Mutating a minibinder against a sigma-70 family sigma factor

The target was a sigma-70 family RNA polymerase sigma factor, possibly just one domain of it. The site was a mainly helical surface with a hydrophobic patch, flanking charged residues and the nearby C-terminal tail.

Target sequence: MAQAMEKGRVIELLEYYKDIDGEVNIYRKIISDLTDQYYNPIGAIQCDGLPKGKNNISRQTENMALNIPDYVSGEIREYEAKVQQLQALKAQILQEVSRLKLKEKRIIFDFYMHNLKWEQVAVRNSYSERQCKNIRDTALETLSQRFEKNQIISQFKRIV

Starting binder, 63 residues: SEEERMKREFLRFLKKNDSRGAMRLIMRAERRNISPEFKRLFREFLRAMAKDESFDALIKKIQ

The predicted pose of the binder on its target:
């Protein structure tokens, strides 16, 4: 029992797909901002006789970044984990949609991921609107089963 | 002010548990100069999102 994901949830995930990159970029920007906040430009080496070299410079920069408080480092790790989760989710949604039959994946991409209207979907795919909606229904049934069996997709929480 | 309007809109999204709306608001605001206070609120939202926690504490701070 419970071998299929709710169709409303499938649709939510398909529509969410296009938002993922923007969210990842926001997390990456906050990670960068937090790292820069604790970067110490005065800590840049100004000592006479400091060995020159790419390796020495890289180590000094890492040491300055290691002054990040534990609670900030924990926050950064939480964001990095979320980025990895979101990128994995995006990849899995794409993979499951890409495994649909050609006519099915075209219509799913056009309607849910590119937000085309049914009139546009019909023209692009050379079907009637009724035929496109029937193909969409078959595709959603397939995705309902596949998304449920896909642990990354089925275990993903909050989209709302 | 524009920032106060954004804060009210942000609060409405949080109360509705509309994290996608709140995230889109943050993406728009990122292109603008916003106060350190509002940046802190966004950071708290992002942390709650990363940890799959409720927005209850954040809502109380805004009200």
């Amino acid at each position: 029992m419970a071998q299929a994901m709710e169709k409303g949830r499938v649709i939510e995930l398909l529509e969410y797909y296009k938002d993922i990159d923007g969210e990842v970029n926001i997390y990456r920007k906050i990670i960068s901002d937090l790292t820069d906040q604790y970067y110490n430009p005065i800590g840049a080496i100004q000592c006479d006789g400091l060995p020159k070299g790419k390796n020495n410079i890289s180590r000094q920069t890492e040491n300055m970044a290691l002054n990040i408080p534990d609670y900030v480092s924990g926050e950064i790790r939480e964001y990095e984990a979320k980025v990895q989760q979101l990128q994995a989710l995006k990849a899995q949604i794409l993979q499951e949609v890409s495994r649909l039959k050609l006519k099915e994946k075209r219509i799913i991409f056009d309607f849910y991921m590119h937000n085309l209207k049914w009139e546009q979907v019909a023209v692009r795919n050379s079907y009637s609107e009724r035929q496109c909606k029937n193909i969409r229904d078959t595709a959603l049934e397939t995705l309902s089963q596949r998304f449920e069996k896909n642990q990354i997709i089925s275990q993903f929480k909050r989209i709302v | 002010s524009e920032e106060e309007r954004m804060k009210r809109e942000f609060l409405r999204f949080l109360k509705k548990n509309d994290s996608r709306g709140a995230m889109r608001l943050i993406m728009r605001a990122e292109r603008r100069n916003i106060s350190p206070e509002f940046k802190r609120l966004f950071r708290e939202f992002l942390r709650a999102m990363a940890k799959d926690e409720s927005f209850d504490a954040l809502i109380k701070k805004i009200q």

All structures and outcomes here are model predictions, and none was checked by experiment. The binder's helices 2 and 3 faced target I26 and Y27, with the acidic target residues D19, E75 and E78 around them. Each mutant was compared with the best design so far, the template, and only an improvement was carried forward. Residues are the binder's unless marked as the target's.

1. R20W, in helix 2, was expected to give a weaker binder. R20 had rested against target Y16 and formed a salt bridge with target D19, despite the like charge of target K18 nearby. The mutant could not be docked reliably, perhaps because tryptophan is bulky and cannot supply that charge pair.

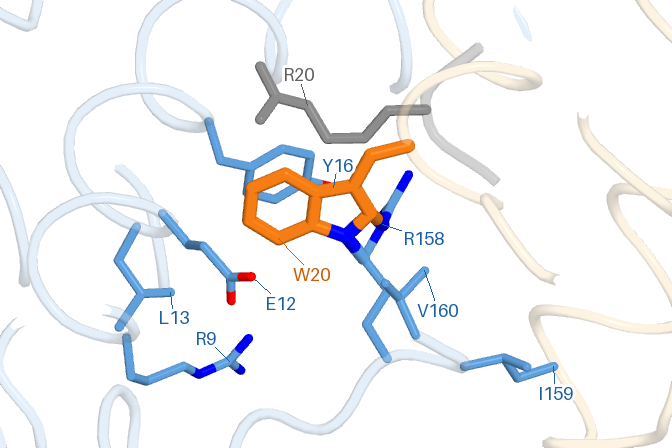
R20W near target Y16, R158, I159 and V160, with the old side chain gray, the new one orange and target residues blue. Each close-up shows one of several predicted models, with close polar atoms joined by dashes; only those that persist from model to model count as bonds in the text.

2. With R47A in helix 3, a weaker binder was expected. The arginine had lain along target E75 and paired with target E75 and E78. Alanine has neither the reach nor the charge, which may explain why no dependable binding mode emerged.

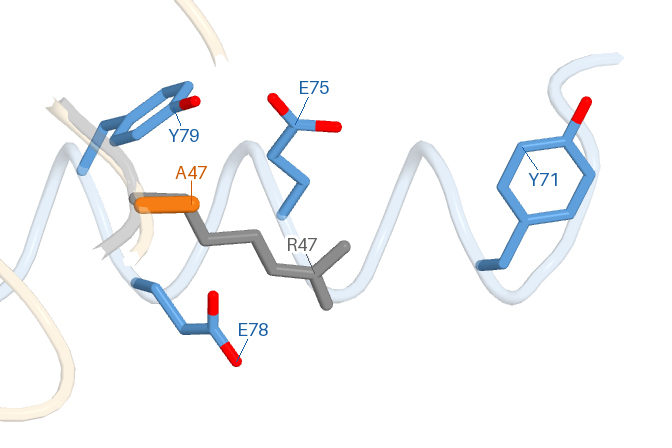
R47A overlaid on the template's pose, with target Y71, E75, E78 and Y79.

3. The double mutant L46I and D52A was expected to be a much weaker binder. L46 in helix 3 had packed against target I26 and Y27, while D52 in the following loop had formed a salt bridge with target K82. The mutant's placement was uncertain, and this comparison could not separate the two mutations.

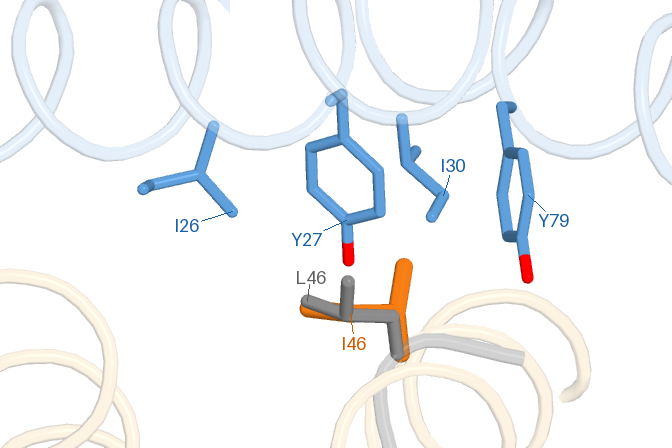
L46I overlaid on the template's pose, with target I26, Y27, I30 and Y79.

4. K51R, at the end of helix 3, was expected to make a stronger binder. Lysine had only leaned on target E78, whereas arginine kept that contact and added a salt bridge. Its longer side chain and broad guanidinium group probably met the carboxylate more easily. This mutant became the template.

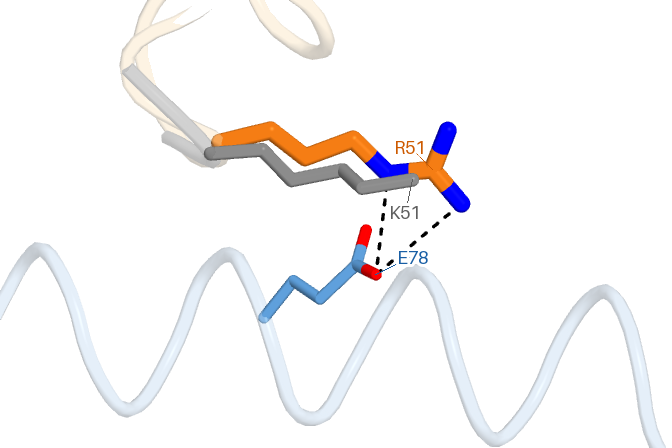
K51R beside target E78.

5. Combining E30N and E53D left the expected binding about the same. In helix 2, N30 gave up the glutamate's contact with target I26. In the loop, where E53 had no lasting contact, D53 made a backbone hydrogen bond with target R158, which N17 and F55 now also reached. Gains and losses may have cancelled, and neither mutation was kept.

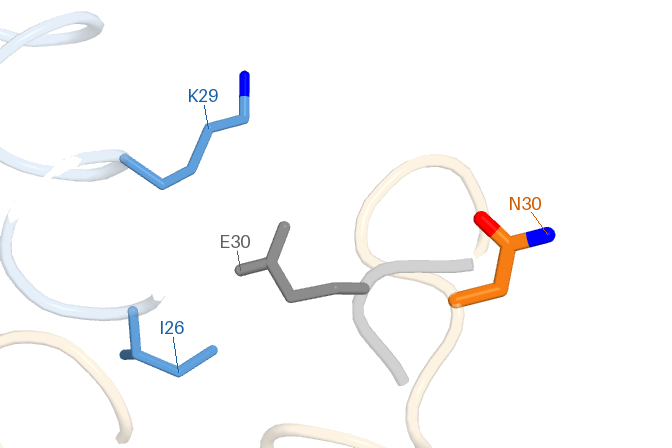
E30N beside target I26 and K29.

6. A much weaker binder was expected from D52E. The aspartate had paired with target K82, but with glutamate the complex could not be modelled with confidence. The charge was unchanged, so the extra methylene may have suited the loop's geometry poorly.

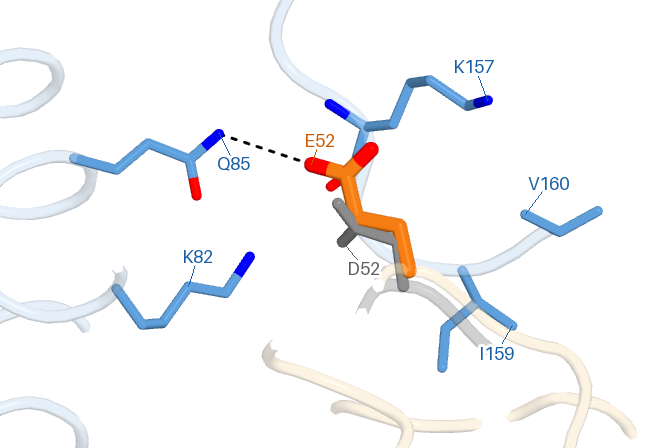
D52E with target K82, Q85, K157, I159 and V160.

7. S19V, at the start of helix 2, was expected to be a weaker binder. Serine had hydrogen-bonded to the backbone of target I159. The mutant docked differently, with valine just grazing target I30. Losing the hydroxyl plausibly removed an anchor to the target's tail.

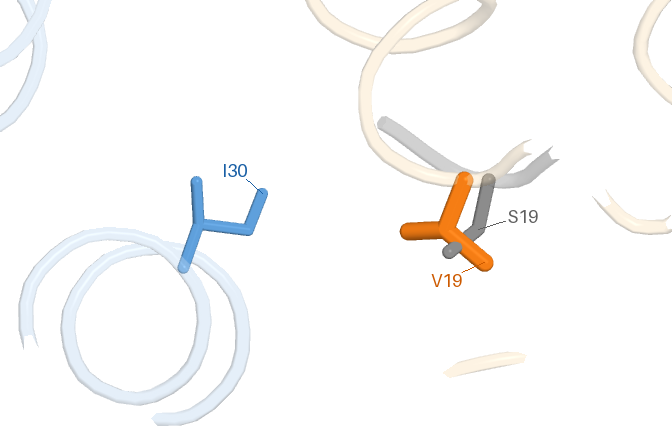
S19V near target I30, with the template overlaid on the mutant's pose.

8. For R24V in helix 2, the expectation was a much weaker binder. R24 had formed a salt bridge with target D19, and the mutant found no convincing position on the target. Valine is short, uncharged and less comfortable in a helix, any of which could have contributed.

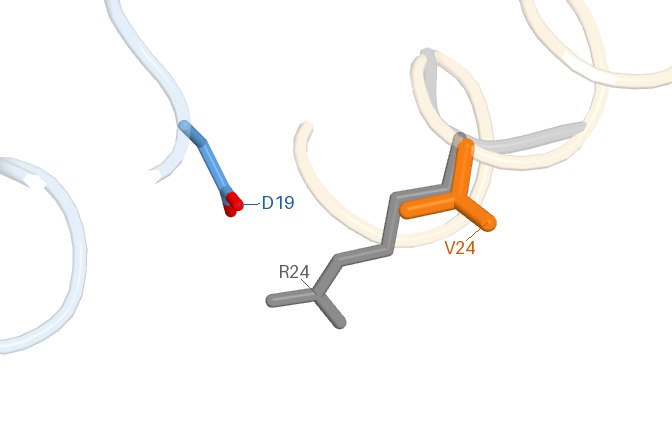
R24V overlaid on the template's pose, with target D19.

9. R47N was expected to produce a weaker binder. Asparagine held no steady contact where arginine had paired with target E75 and E78. The binder shifted, and R20, M27 and E30 lost their packing against target E15, E23 and I26, respectively. Together with R47A, this suggested a need for length and positive charge that polarity alone could not meet.

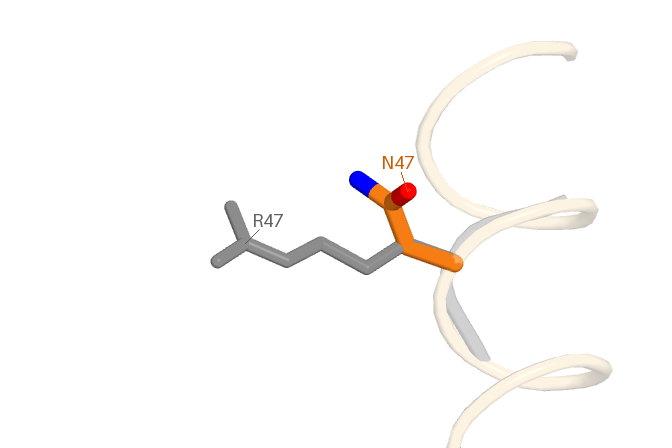
R47N with the template overlaid on the mutant's pose and no target residue near enough to draw.

10. The E30L mutant was expected to be a much stronger binder, and it became the template. The contacts did not explain this: leucine only brushed target I26, where glutamate had packed, while M27 lost its contact with target E23 and L46 a backbone hydrogen bond with target Y27. A nonpolar, helix-friendly residue may simply have suited the rim of the hydrophobic patch. Removing the charge alone seemed insufficient, since the mutant containing E30N had shown no gain.

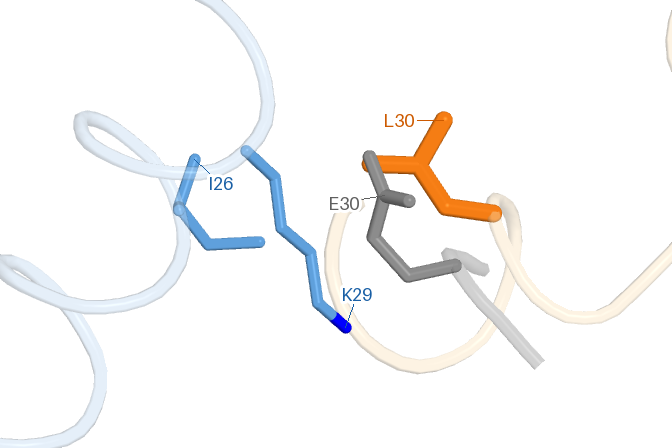
E30L beside target I26 and K29.

11. L46I, this time alone, was expected to be a much weaker binder. Leucine had nestled among target I26, Y27, I30 and Y79, and its isomer gave no trustworthy complex. Isoleucine branches closer to the backbone, so shape probably mattered as well as hydrophobicity. This mutation could have accounted for mutant 3 without any effect of D52A.

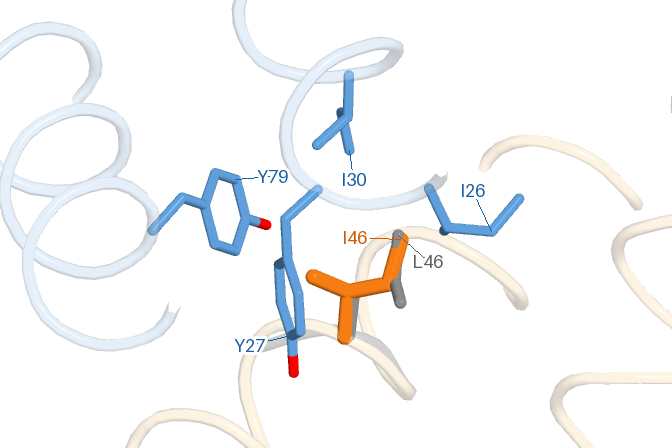
L46I overlaid on the template's pose, with target I26, Y27, I30 and Y79.

12. R31K and A50V together were expected to yield a stronger binder, and both entered the template. Position 31 in helix 2 made no steady contact with either side chain. In helix 3, A50 had touched only target Y79, whereas valine packed against target Y27, E78, Y79 and K82. M23 also gained contact with target Y27, although D52 lost its salt bridge to target K82. Fuller packing by valine was a plausible cause, but neither mutation was tested alone.

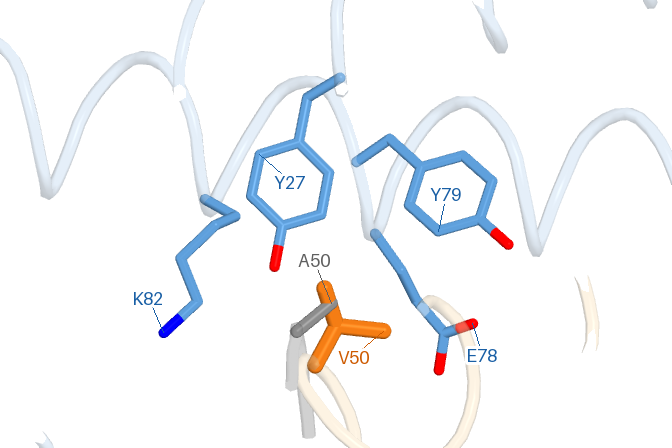
A50V among target Y27, E78, Y79 and K82.

13. R43M in helix 3 was expected to leave a much weaker binder. Methionine preserved the packing against target I30 and L34 but not the salt bridge with target E75. R20, I26 and R51 also lost their packing against target I159, I26 and E78, respectively. The arginine's charged tip apparently helped seat the whole binder.

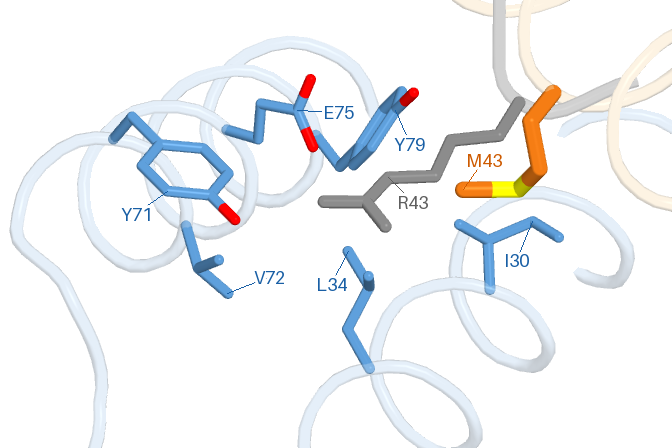
R43M with target I30, L34, Y71, V72, E75 and Y79.

14. The loop mutant E53R was expected to be a much weaker binder. E53 had only lightly touched target R158, yet the mutant could not be placed with any certainty. Repulsion between the new arginine and the target's basic tail was a reasonable guess.

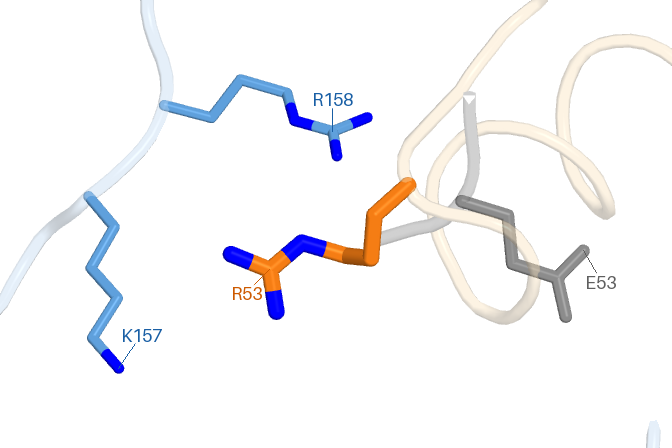
E53R overlaid on the template's pose, with target K157 and R158.

15. From N17Q with R51Y, a much weaker binder was expected. In the loop before helix 2, Q17 lost the asparagine's faint contact with target V160. Y51 still packed against target E78, but a hydrogen bond replaced the salt bridge, while R47 gained contact with target Y79. Losing the charge pair fitted the lesson of K51R, though N17Q may have contributed.

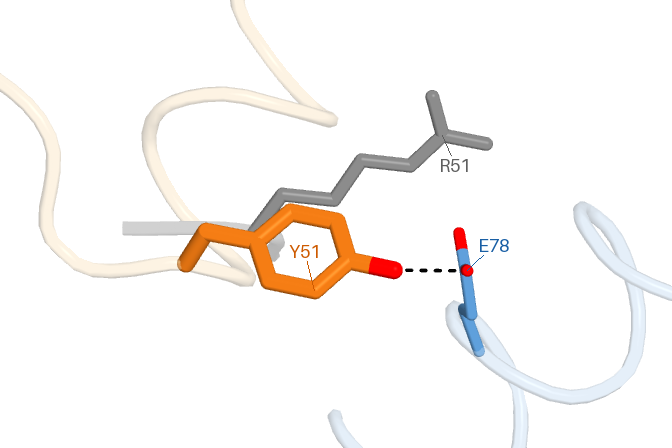
R51Y beside target E78.

16. M49Y, in helix 3, was expected to be a weaker binder. Methionine had packed against target R158, whereas tyrosine only skimmed target Y16, E23 and Y27. M27 regained contact with target E23, but M23 and L46 both came away from target Y27. The rigid ring seemed to disturb the central packing.

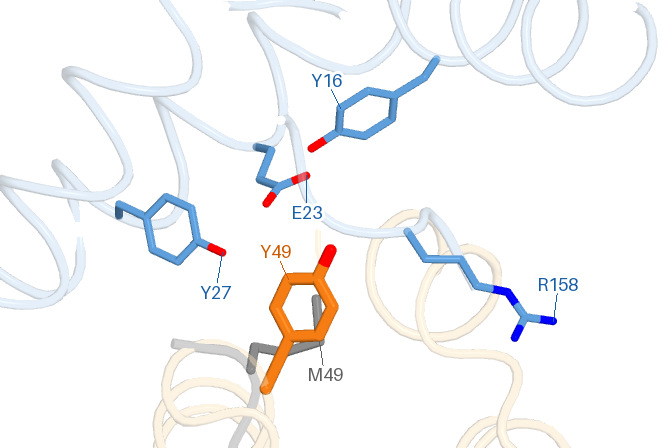
M49Y with target Y16, E23, Y27 and R158.

17. With L30V, neither a stronger nor a weaker binder was expected, so leucine stayed. Valine packed against target I26 and K29, where leucine in this template had just grazed target K29. Closer contact brought no benefit, suggesting that nonpolar character mattered more here than exact fit.

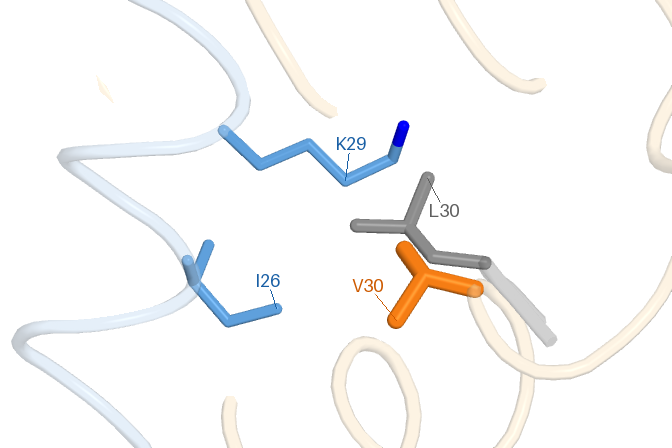
L30V beside target I26 and K29.

18. E53Q was expected to bind about as strongly as the template and was not adopted. Glutamate's light touch on target R158 became a backbone hydrogen bond. A negative charge thus appeared dispensable, pointing to arginine's positive charge or bulk as the trouble in E53R.

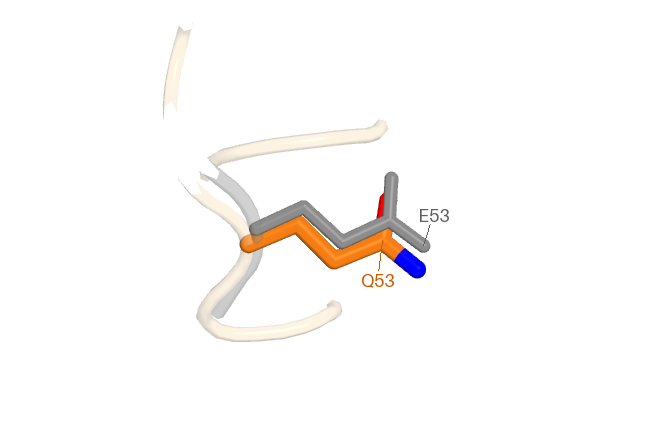
E53Q, with no target residue near enough to draw.

19. M23L in helix 2 was expected to give a weaker binder. Leucine kept methionine's contacts with target E23 and I26 but lost the one with target Y27. The longer, unbranched methionine probably reached the ring more easily.

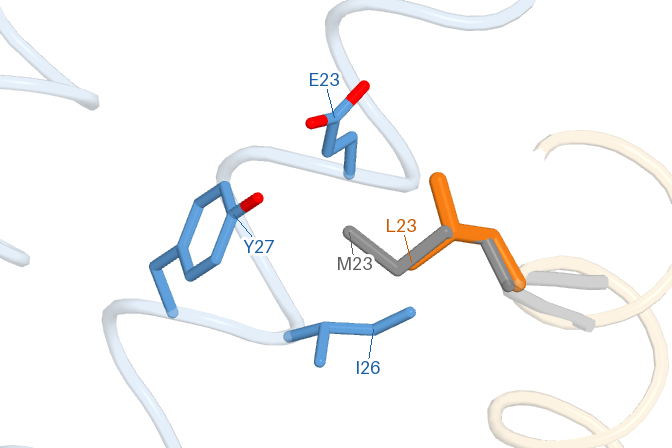
M23L with target E23, I26 and Y27.

The best design was mutant 12, carrying E30L, R31K, A50V and K51R. It was expected to be a much stronger binder than the starting design, and its interface was modelled with confidence.

Final sequence: SEEERMKREFLRFLKKNDSRGAMRLIMRALKRNISPEFKRLFREFLRAMVRDESFDALIKKIQ

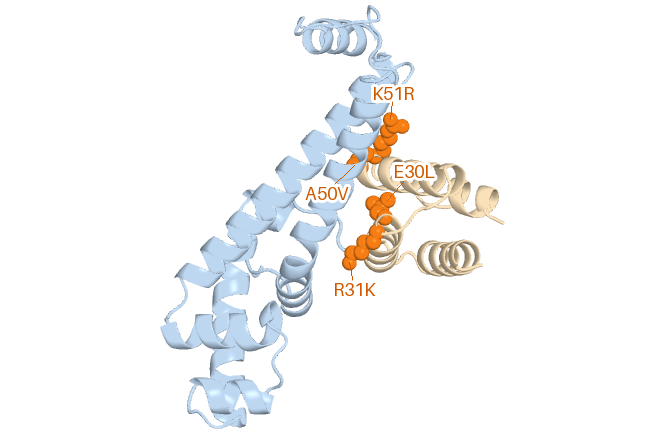
The final complex, with the target pale blue, the binder pale orange and side chains that differ from the start as orange spheres.

The predictions favored a closely fitted hydrophobic centre on target I26, Y27, I30 and Y79. That meant leucine at 46, flexible methionine at 23 and probably valine at 50, with I26 and M27 alongside. At the edge, position 30 did well with leucine or valine.

Around that centre, they favored long, positive side chains: R20 and R24 facing target D19, R43 and R47 facing target E75, and R51 facing target E78. At the target's tail, they favored a hydrogen-bonding serine at 19 and methionine at 49, while position 53 accepted glutamate or glutamine. The changes to avoid, by these predictions, were uncharged replacements for those interface arginines, isoleucine at 46, leucine at 23, valine at 19, tyrosine at 49, glutamate at 52 and arginine at 53.